# Antibody variants against the acetolactate synthase small subunit

The site on the acetolactate synthase small subunit posed a problem of mixed chemistry. Its strands exposed hydrophobic side chains and backbone groups among lysines and arginines, while the adjoining helix and loops carried acids. A binder had to cover the apolar patches without leaving the charges between them unpaired.

Target sequence: MQQQTHDNVILELTVRNHPGVMTHVCGLFARRAFNVEGILCLPIQDSDKSRIWLLVNDDQRLEQMISQIDKLEDVVKVARNQSDPSMFNKITVFFE

Starting antibody Fv: VH: QVQLQESGAGLVKPSETLSLTCGVAGGSISSYDWSWIRQPPGKGLEWIGEIEALGYTNYNPSLKSRVTISVDTSKSQFSLKLSSVTAADTAVYYCARLALYKGSPDEGGYWGQGTLVTVSS VL: DIQMTQSPSILSASVGDRVTITCRASQSIGKYLAWYQQKPGKAPTLVIYDASKLQSGVPSRFSGTESGTEFTLTISSLQPDDFATYYCQQHFSDPFTFGQGTKLEIK

A model of the two together, with the target as the first chain:
Amino acid sequence: MQQQTHDNVILELTVRNHPGVMTHVCGLFARRAFNVEGILCLPIQDSDKSRIWLLVNDDQRLEQMISQIDKLEDVVKVARNQSDPSMFNKITVFFE
Amino acid sequence: QVQLQESGAGLVKPSETLSLTCGVAGGSISSYDWSWIRQPPGKGLEWIGEIEALGYTNYNPSLKSRVTISVDTSKSQFSLKLSSVTAADTAVYYCARLALYKGSPDEGGYWGQGTLVTVSS
Amino acid sequence: DIQMTQSPSILSASVGDRVTITCRASQSIGKYLAWYQQKPGKAPTLVIYDASKLQSGVPSRFSGTESGTEFTLTISSLQPDDFATYYCQQHFSDPFTFGQGTKLEIK
């Protein structure tokens, strides 16, 4: 059980806030049968950009997925985030 | 043009907390990610951490237990606190808006002039 | 952590020379690499962003290229103003690490 929490990573994307960007990002994962365990998208204040956090497994295919996400026109940054991996757990607690 | 300026005490005693503030002029502080970087005299650059536009913080793991970065949007400032300092923390400290986004040359690459902080009794 | 290995550490050259500074990432960072120039007592200044794109106001004698995890800064004809220390920095994965620097000196 503990090993599965170490296998998750957060990808942090910065995107242009255009219609359809979420569909394109999620579609990349779906077409490759790569499950997204969590997703959070928030607009950046006073900006034409949004920030997206994707909770995904640290799979050997992940580097390939990052490369494909980075090729999307509306994606201006992809980062692998070492930030608190429990951020999605904090959201769950809010609703409890 | 965005301008950044560090301020704070230049001398800090061992075991105390180093505290710096970066004033940001000429731009919206809430729309960008902001970094602290340091450079010990005669040595290379070390990224300390950042505070993101939405308030999320990322810290260098080597410093994470001692670092707090925060933002005050009403004053257009962001700050660094580094606790339990030693002589090894003596460095020039820079605040910056780094060039993080592809295809956007004018959204980053802004640095303060830097401030020397000496840790000494 | 992604390590950025810069070479050479010190480079002696003459005005008019073509010089090349190399930075190697320990893993893939895409094009999320910047080159900085730093003169003594001054903050670093951005030269190249996005691995190969020239920052506004930087002379066209500066260029950046990439191949896989190898990144190169080239100055095609050195000028006196170009003698400085140069750093690469990746901003793909935190911590956003710098190379150790290359000091470019007058021969």

The structures and effects described here were model-based predictions, and none was tested experimentally. Binder residues are marked HC (heavy chain) or LC (light chain), and unmarked residues belong to the target. Numbering runs sequentially along each chain. Each mutant was made from, and compared with, the current lead, initially the starting Fv.

## HC L54->D

HC L54, in CDR-H2, rested against target L42 and W53. What HC L54->D produced was weaker predicted binding, and the lead was unchanged. The aspartate still met W53 but no longer L42, and several contacts shifted elsewhere. A short, charged side chain was probably a poor cover for this hydrophobic patch.

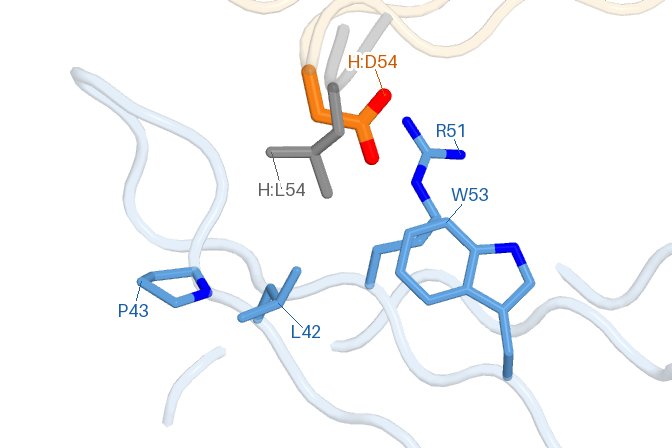
HC L54->D near target L42, P43, R51 and W53, with the old side chain gray, the new one orange and target residues blue. The close-ups each come from a single predicted structure, whose polar contacts are dashed; only those that persist from model to model count as bonds in the text.

## HC Y101->H

HC Y101, in CDR-H3, lay against target T14, K49, V76 and K77 and hydrogen-bonded to R51. Versus the current lead, the HC Y101->H mutant was predicted to be much the weaker binder. It could not be placed reliably on the target, but the smaller, more polar ring plausibly filled the site less well.

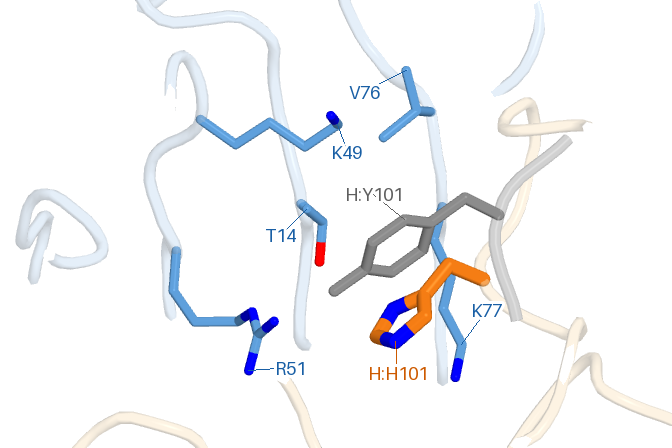
HC Y101->H laid onto the lead's pose, with target T14, K49, R51, V76 and K77.

## HC K102->F

HC K102, in CDR-H3, formed a salt bridge with target D70 and hydrogen bonds to the backbones of D70 and V75. It also lay against V76, pairing with it backbone to backbone. Computed affinity following HC K102->F turned out far lower, with no dependable bound structure. A bulky ring unable to hydrogen-bond probably suited these polar surroundings badly.

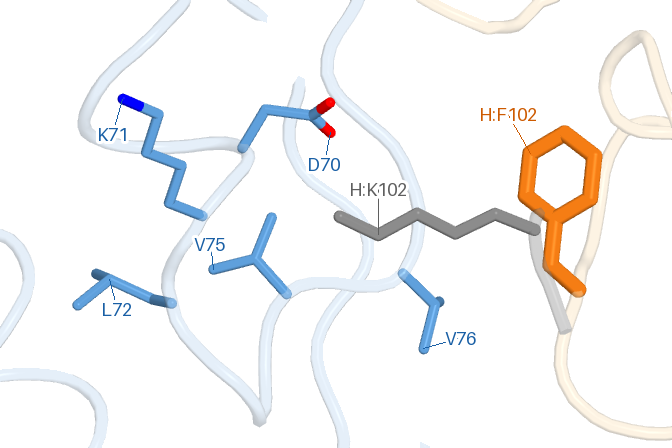
HC K102->F laid onto the lead's pose, with target D70, V75 and V76.

## HC S104->E + LC D94->T

HC S104, in CDR-H3, had no persistent target contact, while LC D94, in CDR-L3, hydrogen-bonded to the backbone of Q82. After HC S104->E + LC D94->T, predicted affinity was higher, and this mutant became the current lead.

The glutamate formed salt bridges with target R16 and K49, while HC E107 lost its own to K49. The threonine only grazed R80 and N81. Engaging the basic pair may have supplied the gain, although neither mutation was examined alone.

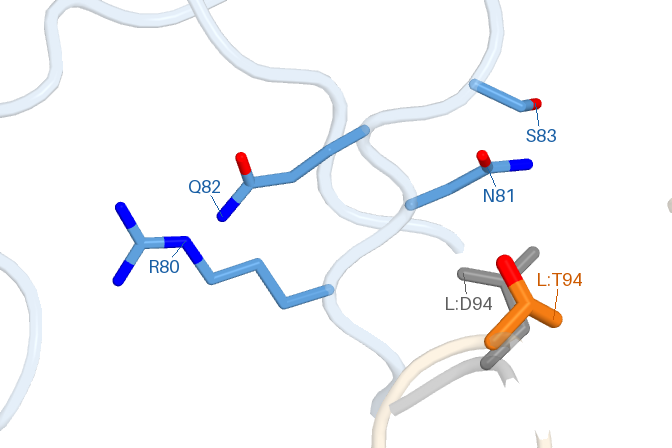
LC D94->T beside target R80, N81, Q82 and S83.

## HC L100->E + LC Y32->E

HC L100, in CDR-H3, leaned on target K77. LC Y32, in CDR-L1, covered D70, K77 and V78 and hydrogen-bonded to D70 and the V78 backbone. HC L100->E + LC Y32->E produced far weaker predicted binding and no credible pose. Lost apolar packing at either position, or an acid placed beside D70, could have been responsible.

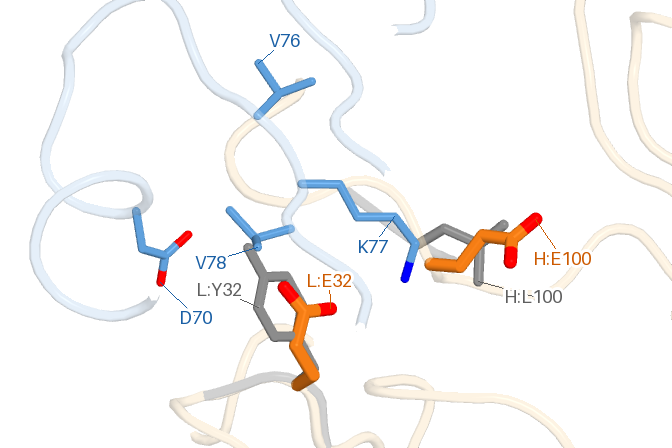
HC L100->E + LC Y32->E laid onto the lead's pose, with target D70, V76, K77 and V78.

## LC H91->Y

LC H91, in CDR-L3, hydrogen-bonded through its backbone to target K77. Versus the current lead, the LC H91->Y mutant was predicted to be the stronger binder, and it was carried forward. The tyrosine merely brushed K77, while HC K102 gained a hydrogen bond to the L72 backbone and lost its packing against D70. These small changes did not clearly explain the improvement.

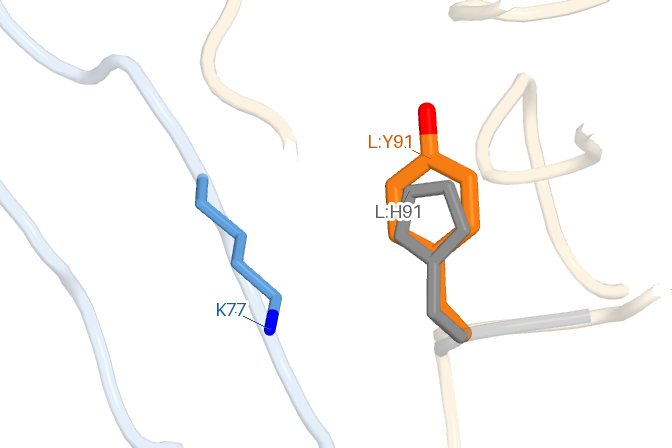
LC H91->Y beside target K77.

## LC S28->T + LC T94->Y

LC S28, in CDR-L1, touched and hydrogen-bonded to target E63, and LC T94 now paired with the backbone of R80. Modelled affinity following LC S28->T + LC T94->Y turned out far lower, and the binding mode was uncertain. The large ring may have disturbed the backbone pairing, or the added methyl the fit at E63.

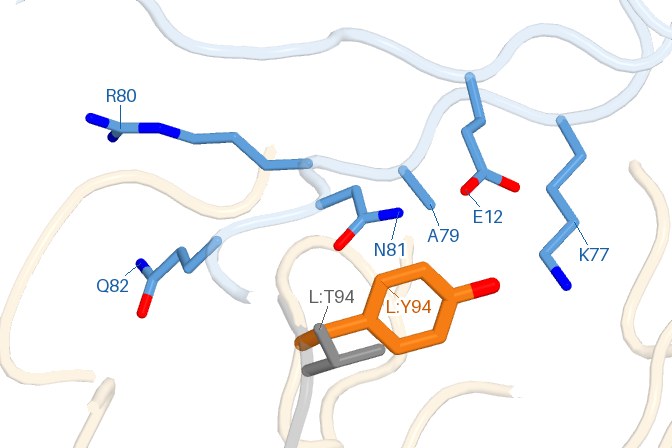
LC T94->Y near target A79, R80, N81 and Q82.

## HC L100->E + LC K31->S

In this lead HC L100 made only glancing contact with target V76 and K77, and LC K31, in CDR-L1, had no regular partner. After HC L100->E + LC K31->S, predicted affinity was far lower, with no reliable pose. Such sparse contacts did not account for the loss, though the leucine may have supported the shape of CDR-H3.

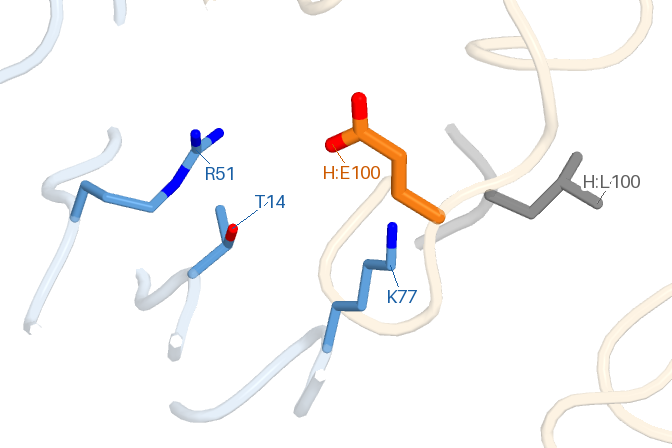
HC L100->E laid onto the lead's pose, with target T14, R51 and K77.

## HC L54->I + HC L100->D

HC L54 sat against target L42, R51 and W53, while HC L100 skimmed V76 and K77. What HC L54->I + HC L100->D produced was much weaker computed binding, without a trustworthy complex. An acid at HC position 100 had again accompanied a large loss, making it the likelier cause, although isoleucine's different branching could also have mattered.

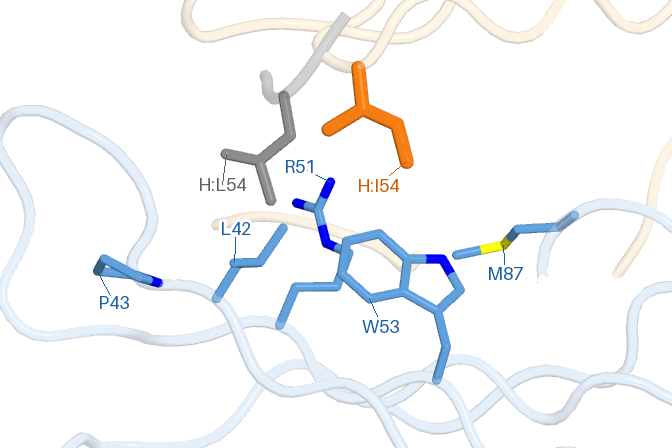
HC L54->I among target L42, P43, R51, W53 and M87.

## HC Y101->H + LC F92->Y

HC Y101 contacted target T14, K49, V76 and K77. LC F92, in CDR-L3, covered I66, V78 and R80 and paired with the R80 backbone. Against the current lead, HC Y101->H + LC F92->Y was modelled as a far weaker binder, of uncertain placement. The histidine alone had already been very costly, so little could be inferred about the added LC hydroxyl.

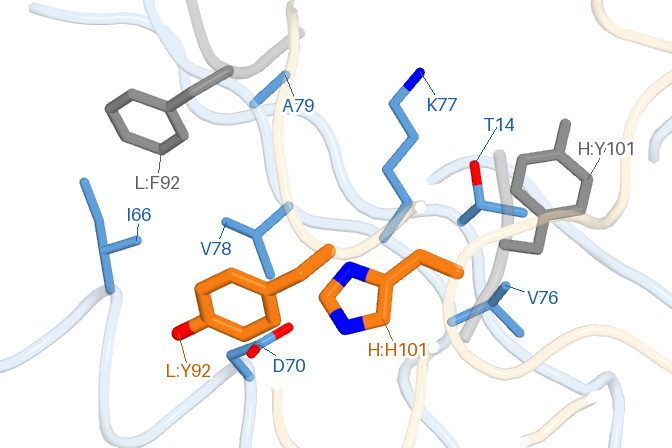
HC Y101->H + LC F92->Y with target T14, I66, V76, K77 and V78.

## HC L100->A + LC K31->Y

HC L100 lightly touched target V76 and K77, whereas LC K31 held no lasting contact. Predicted affinity following HC L100->A + LC K31->Y turned out far lower, and no convincing pose emerged. Since no acid was introduced, the leucine's bulk may itself have mattered, but the new tyrosine could not be excluded as the cause.

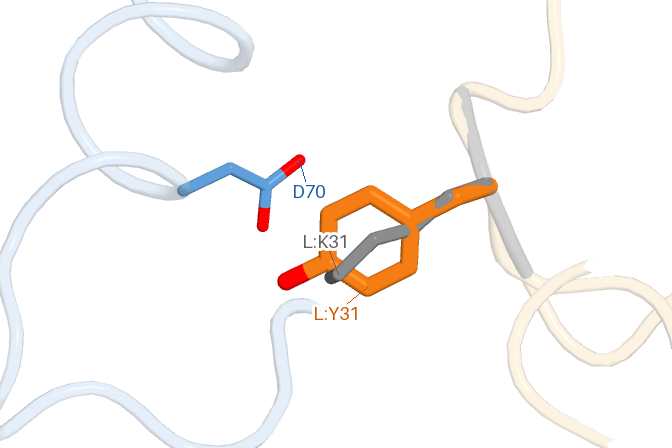
LC K31->Y laid onto the lead's pose, beside target D70.

## HC A99->L + LC S93->T

HC A99, in CDR-H3, did not consistently reach the target, and LC S93, in CDR-L3, hydrogen-bonded to the R80 backbone. After HC A99->L + LC S93->T, computed affinity was much lower and the complex was poorly defined. Both mutations added volume, which might have distorted either loop.

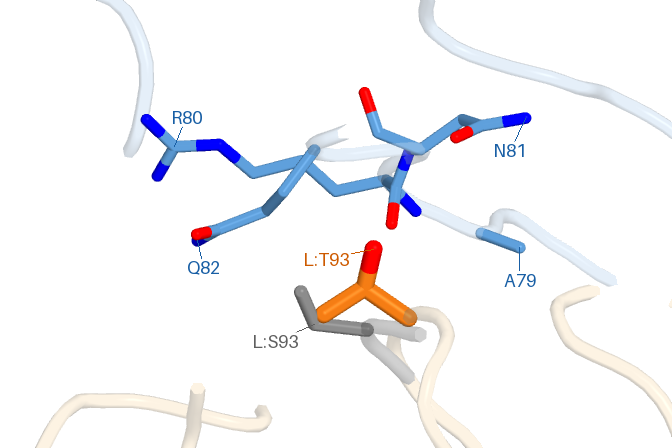
LC S93->T laid onto the lead's pose, with target A79, R80, N81 and Q82.

## HC Y101->F + LC F96->Q

HC Y101 was nested among target T14, K49, V76 and K77, while LC F96, in CDR-L3, just reached K77. HC Y101->F + LC F96->Q produced far weaker predicted binding. Both replacements kept these contacts, which left the result unexplained. The HC hydroxyl may have been needed, or the LC ring may have braced the junction of the two chains.

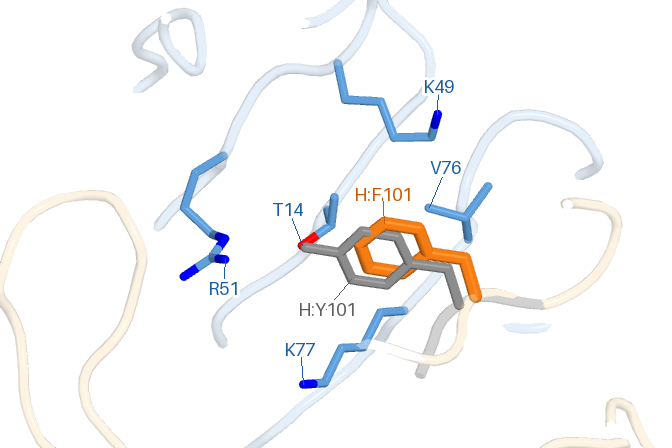
HC Y101->F among target T14, K49, R51, V76 and K77.

## LC Q27->R + LC F96->R

LC Q27, in CDR-L1, had no stable target partner, and LC F96 grazed K77. Versus the current lead, the LC Q27->R + LC F96->R mutant was predicted to bind far more weakly.

Neither arginine engaged the target steadily. HC N58 lost a hydrogen bond to N81, LC Y32 its packing against V78, and LC T94 its backbone pairing with R80. This second loss on replacing LC F96 suggested a supporting role for the ring, though added positive charge near a basic surface may also have contributed.

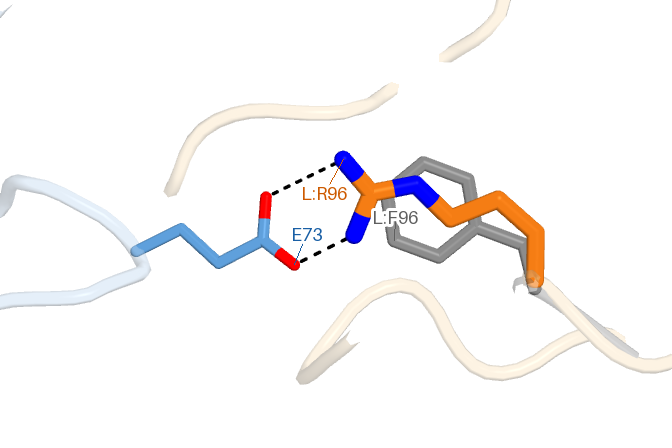
LC F96->R with target E73, the old binder laid onto the new pose.

## HC A99->L + LC T94->A

HC A99 lacked a regular target contact, and LC T94 shared a backbone hydrogen bond with R80. Modelled affinity following HC A99->L + LC T94->A turned out far lower, with no secure pose. Alanine could in principle have kept that bond, so crowding by the leucine, common to two large losses, was the more plausible cause, though it was never isolated.

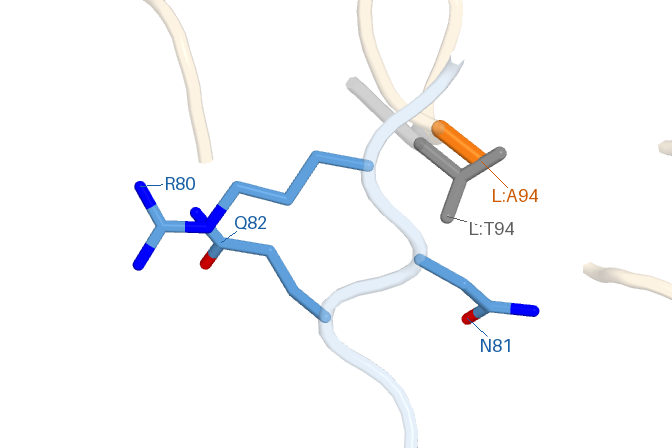
LC T94->A laid onto the lead's pose, with target R80, N81 and Q82.

## HC Y101->H in the current lead

HC Y101, still against target T14, K49, V76 and K77, was again replaced alone, now alongside the mutations carried forward. After HC Y101->H, predicted affinity was far lower, and the mutant could not be positioned with confidence. The gains elsewhere had apparently not relieved the dependence on this tyrosine.

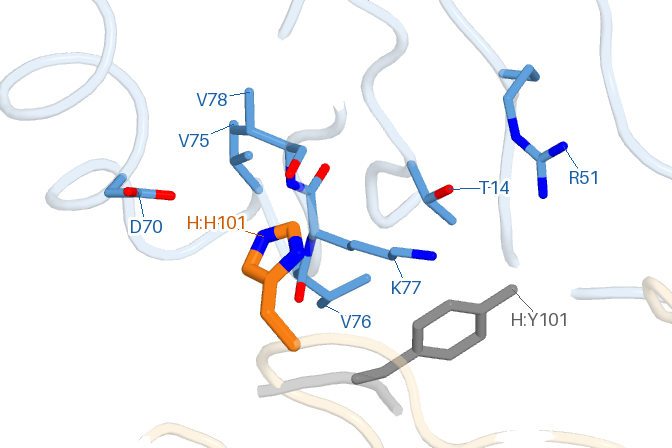
HC Y101->H laid onto the lead's pose, with target T14, R51, V76 and K77.

## HC E104->Y + LC G30->L

HC E104 formed salt bridges with target R16 and K49, while LC G30, in CDR-L1, made no sustained contact. What HC E104->Y + LC G30->L produced was tighter predicted binding, and the mutant became the current lead.

The tyrosine hydrogen-bonded to D48 and lay across D48, K49 and V76, and the leucine settled against S67 and D70 on the target helix. HC Y56 gained packing and a hydrogen bond with S83, while HC K102 exchanged its bond to the L72 backbone for a salt bridge with D70. Broader surface coverage probably outweighed the glutamate's lost ion pairs, but the two mutations' shares could not be separated.

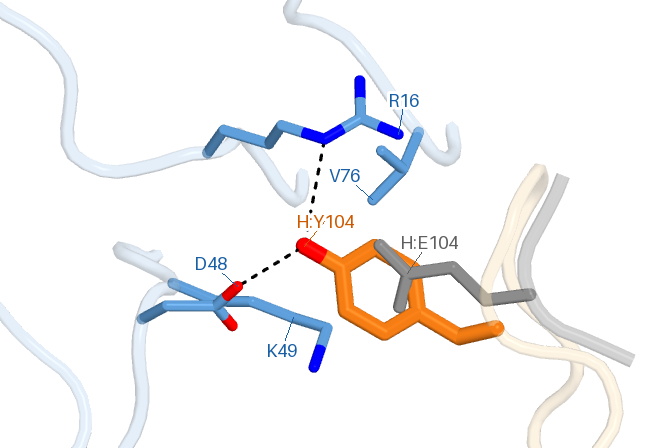
HC E104->Y among target R16, D48, K49 and V76.

## HC K102->H + LC Y91->Q

HC K102 bonded to both the side chain and backbone of target D70, and packed and paired backbones with V76. The LC Y91 backbone hydrogen-bonded to K77. Versus the current lead, HC K102->H + LC Y91->Q was predicted to be about as good a binder, and the lead was retained.

The histidine kept the V76 contacts but lost those to D70, and the glutamine preserved the bond to K77. Unless the mutations offset each other, neither the salt bridge nor the LC aromatic ring appeared essential.

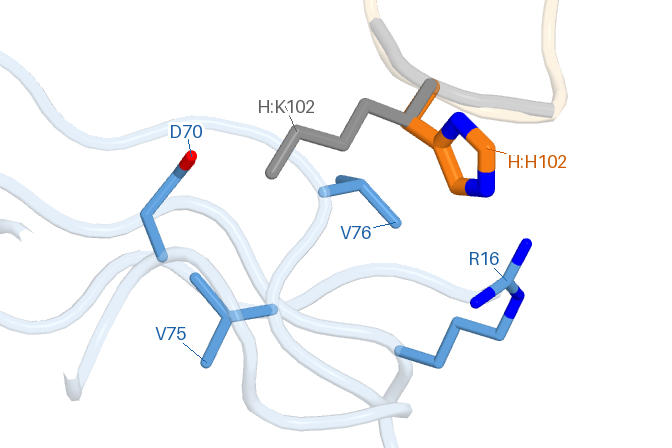
HC K102->H with target R16, D70, V75 and V76.

## The highest-ranked design

The HC E104->Y + LC G30->L mutant ranked highest, with far better predicted binding than the starting Fv. Its net mutations were HC S104->Y + LC G30->L + LC H91->Y + LC D94->T.

Final sequence: VH: QVQLQESGAGLVKPSETLSLTCGVAGGSISSYDWSWIRQPPGKGLEWIGEIEALGYTNYNPSLKSRVTISVDTSKSQFSLKLSSVTAADTAVYYCARLALYKGYPDEGGYWGQGTLVTVSS VL: DIQMTQSPSILSASVGDRVTITCRASQSILKYLAWYQQKPGKAPTLVIYDASKLQSGVPSRFSGTESGTEFTLTISSLQPDDFATYYCQQYFSTPFTFGQGTKLEIK

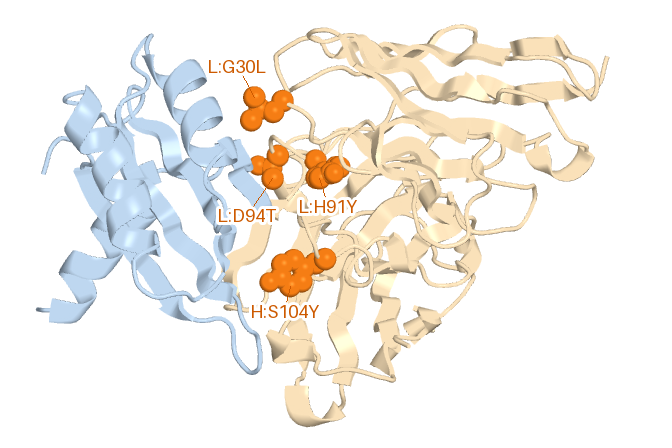
The final complex, with the target pale blue, the binder pale orange and side chains that differ from the start as orange spheres.

## What the target asked of a binder

The predictions favored aromatic cover of the target strand from V76 to R80, supplied by HC Y101, LC Y32 and LC F92, together with hydrogen bonds to its backbone from CDR-H3 and CDR-L3. They preferred leucine to aspartate at HC position 54, over L42 and W53, while HC D33 and HC E52 paired with the nearby R51. HC position 102 appeared to need a polar side chain such as lysine or histidine. The best design also placed tyrosine at HC position 104 and leucine at LC position 30 to widen the contact, and a small threonine at LC position 94. At LC position 91, tyrosine was favored over histidine.

The predictions most directly disfavored histidine at HC position 101 and phenylalanine at HC position 102. On the less certain evidence of paired mutations, they also argued against an acid at LC position 32, a large ring at LC position 94, enlarging HC A99, and replacing HC L100 or LC F96. Those last three residues made little contact with the target, yet may have held the binding loops in shape.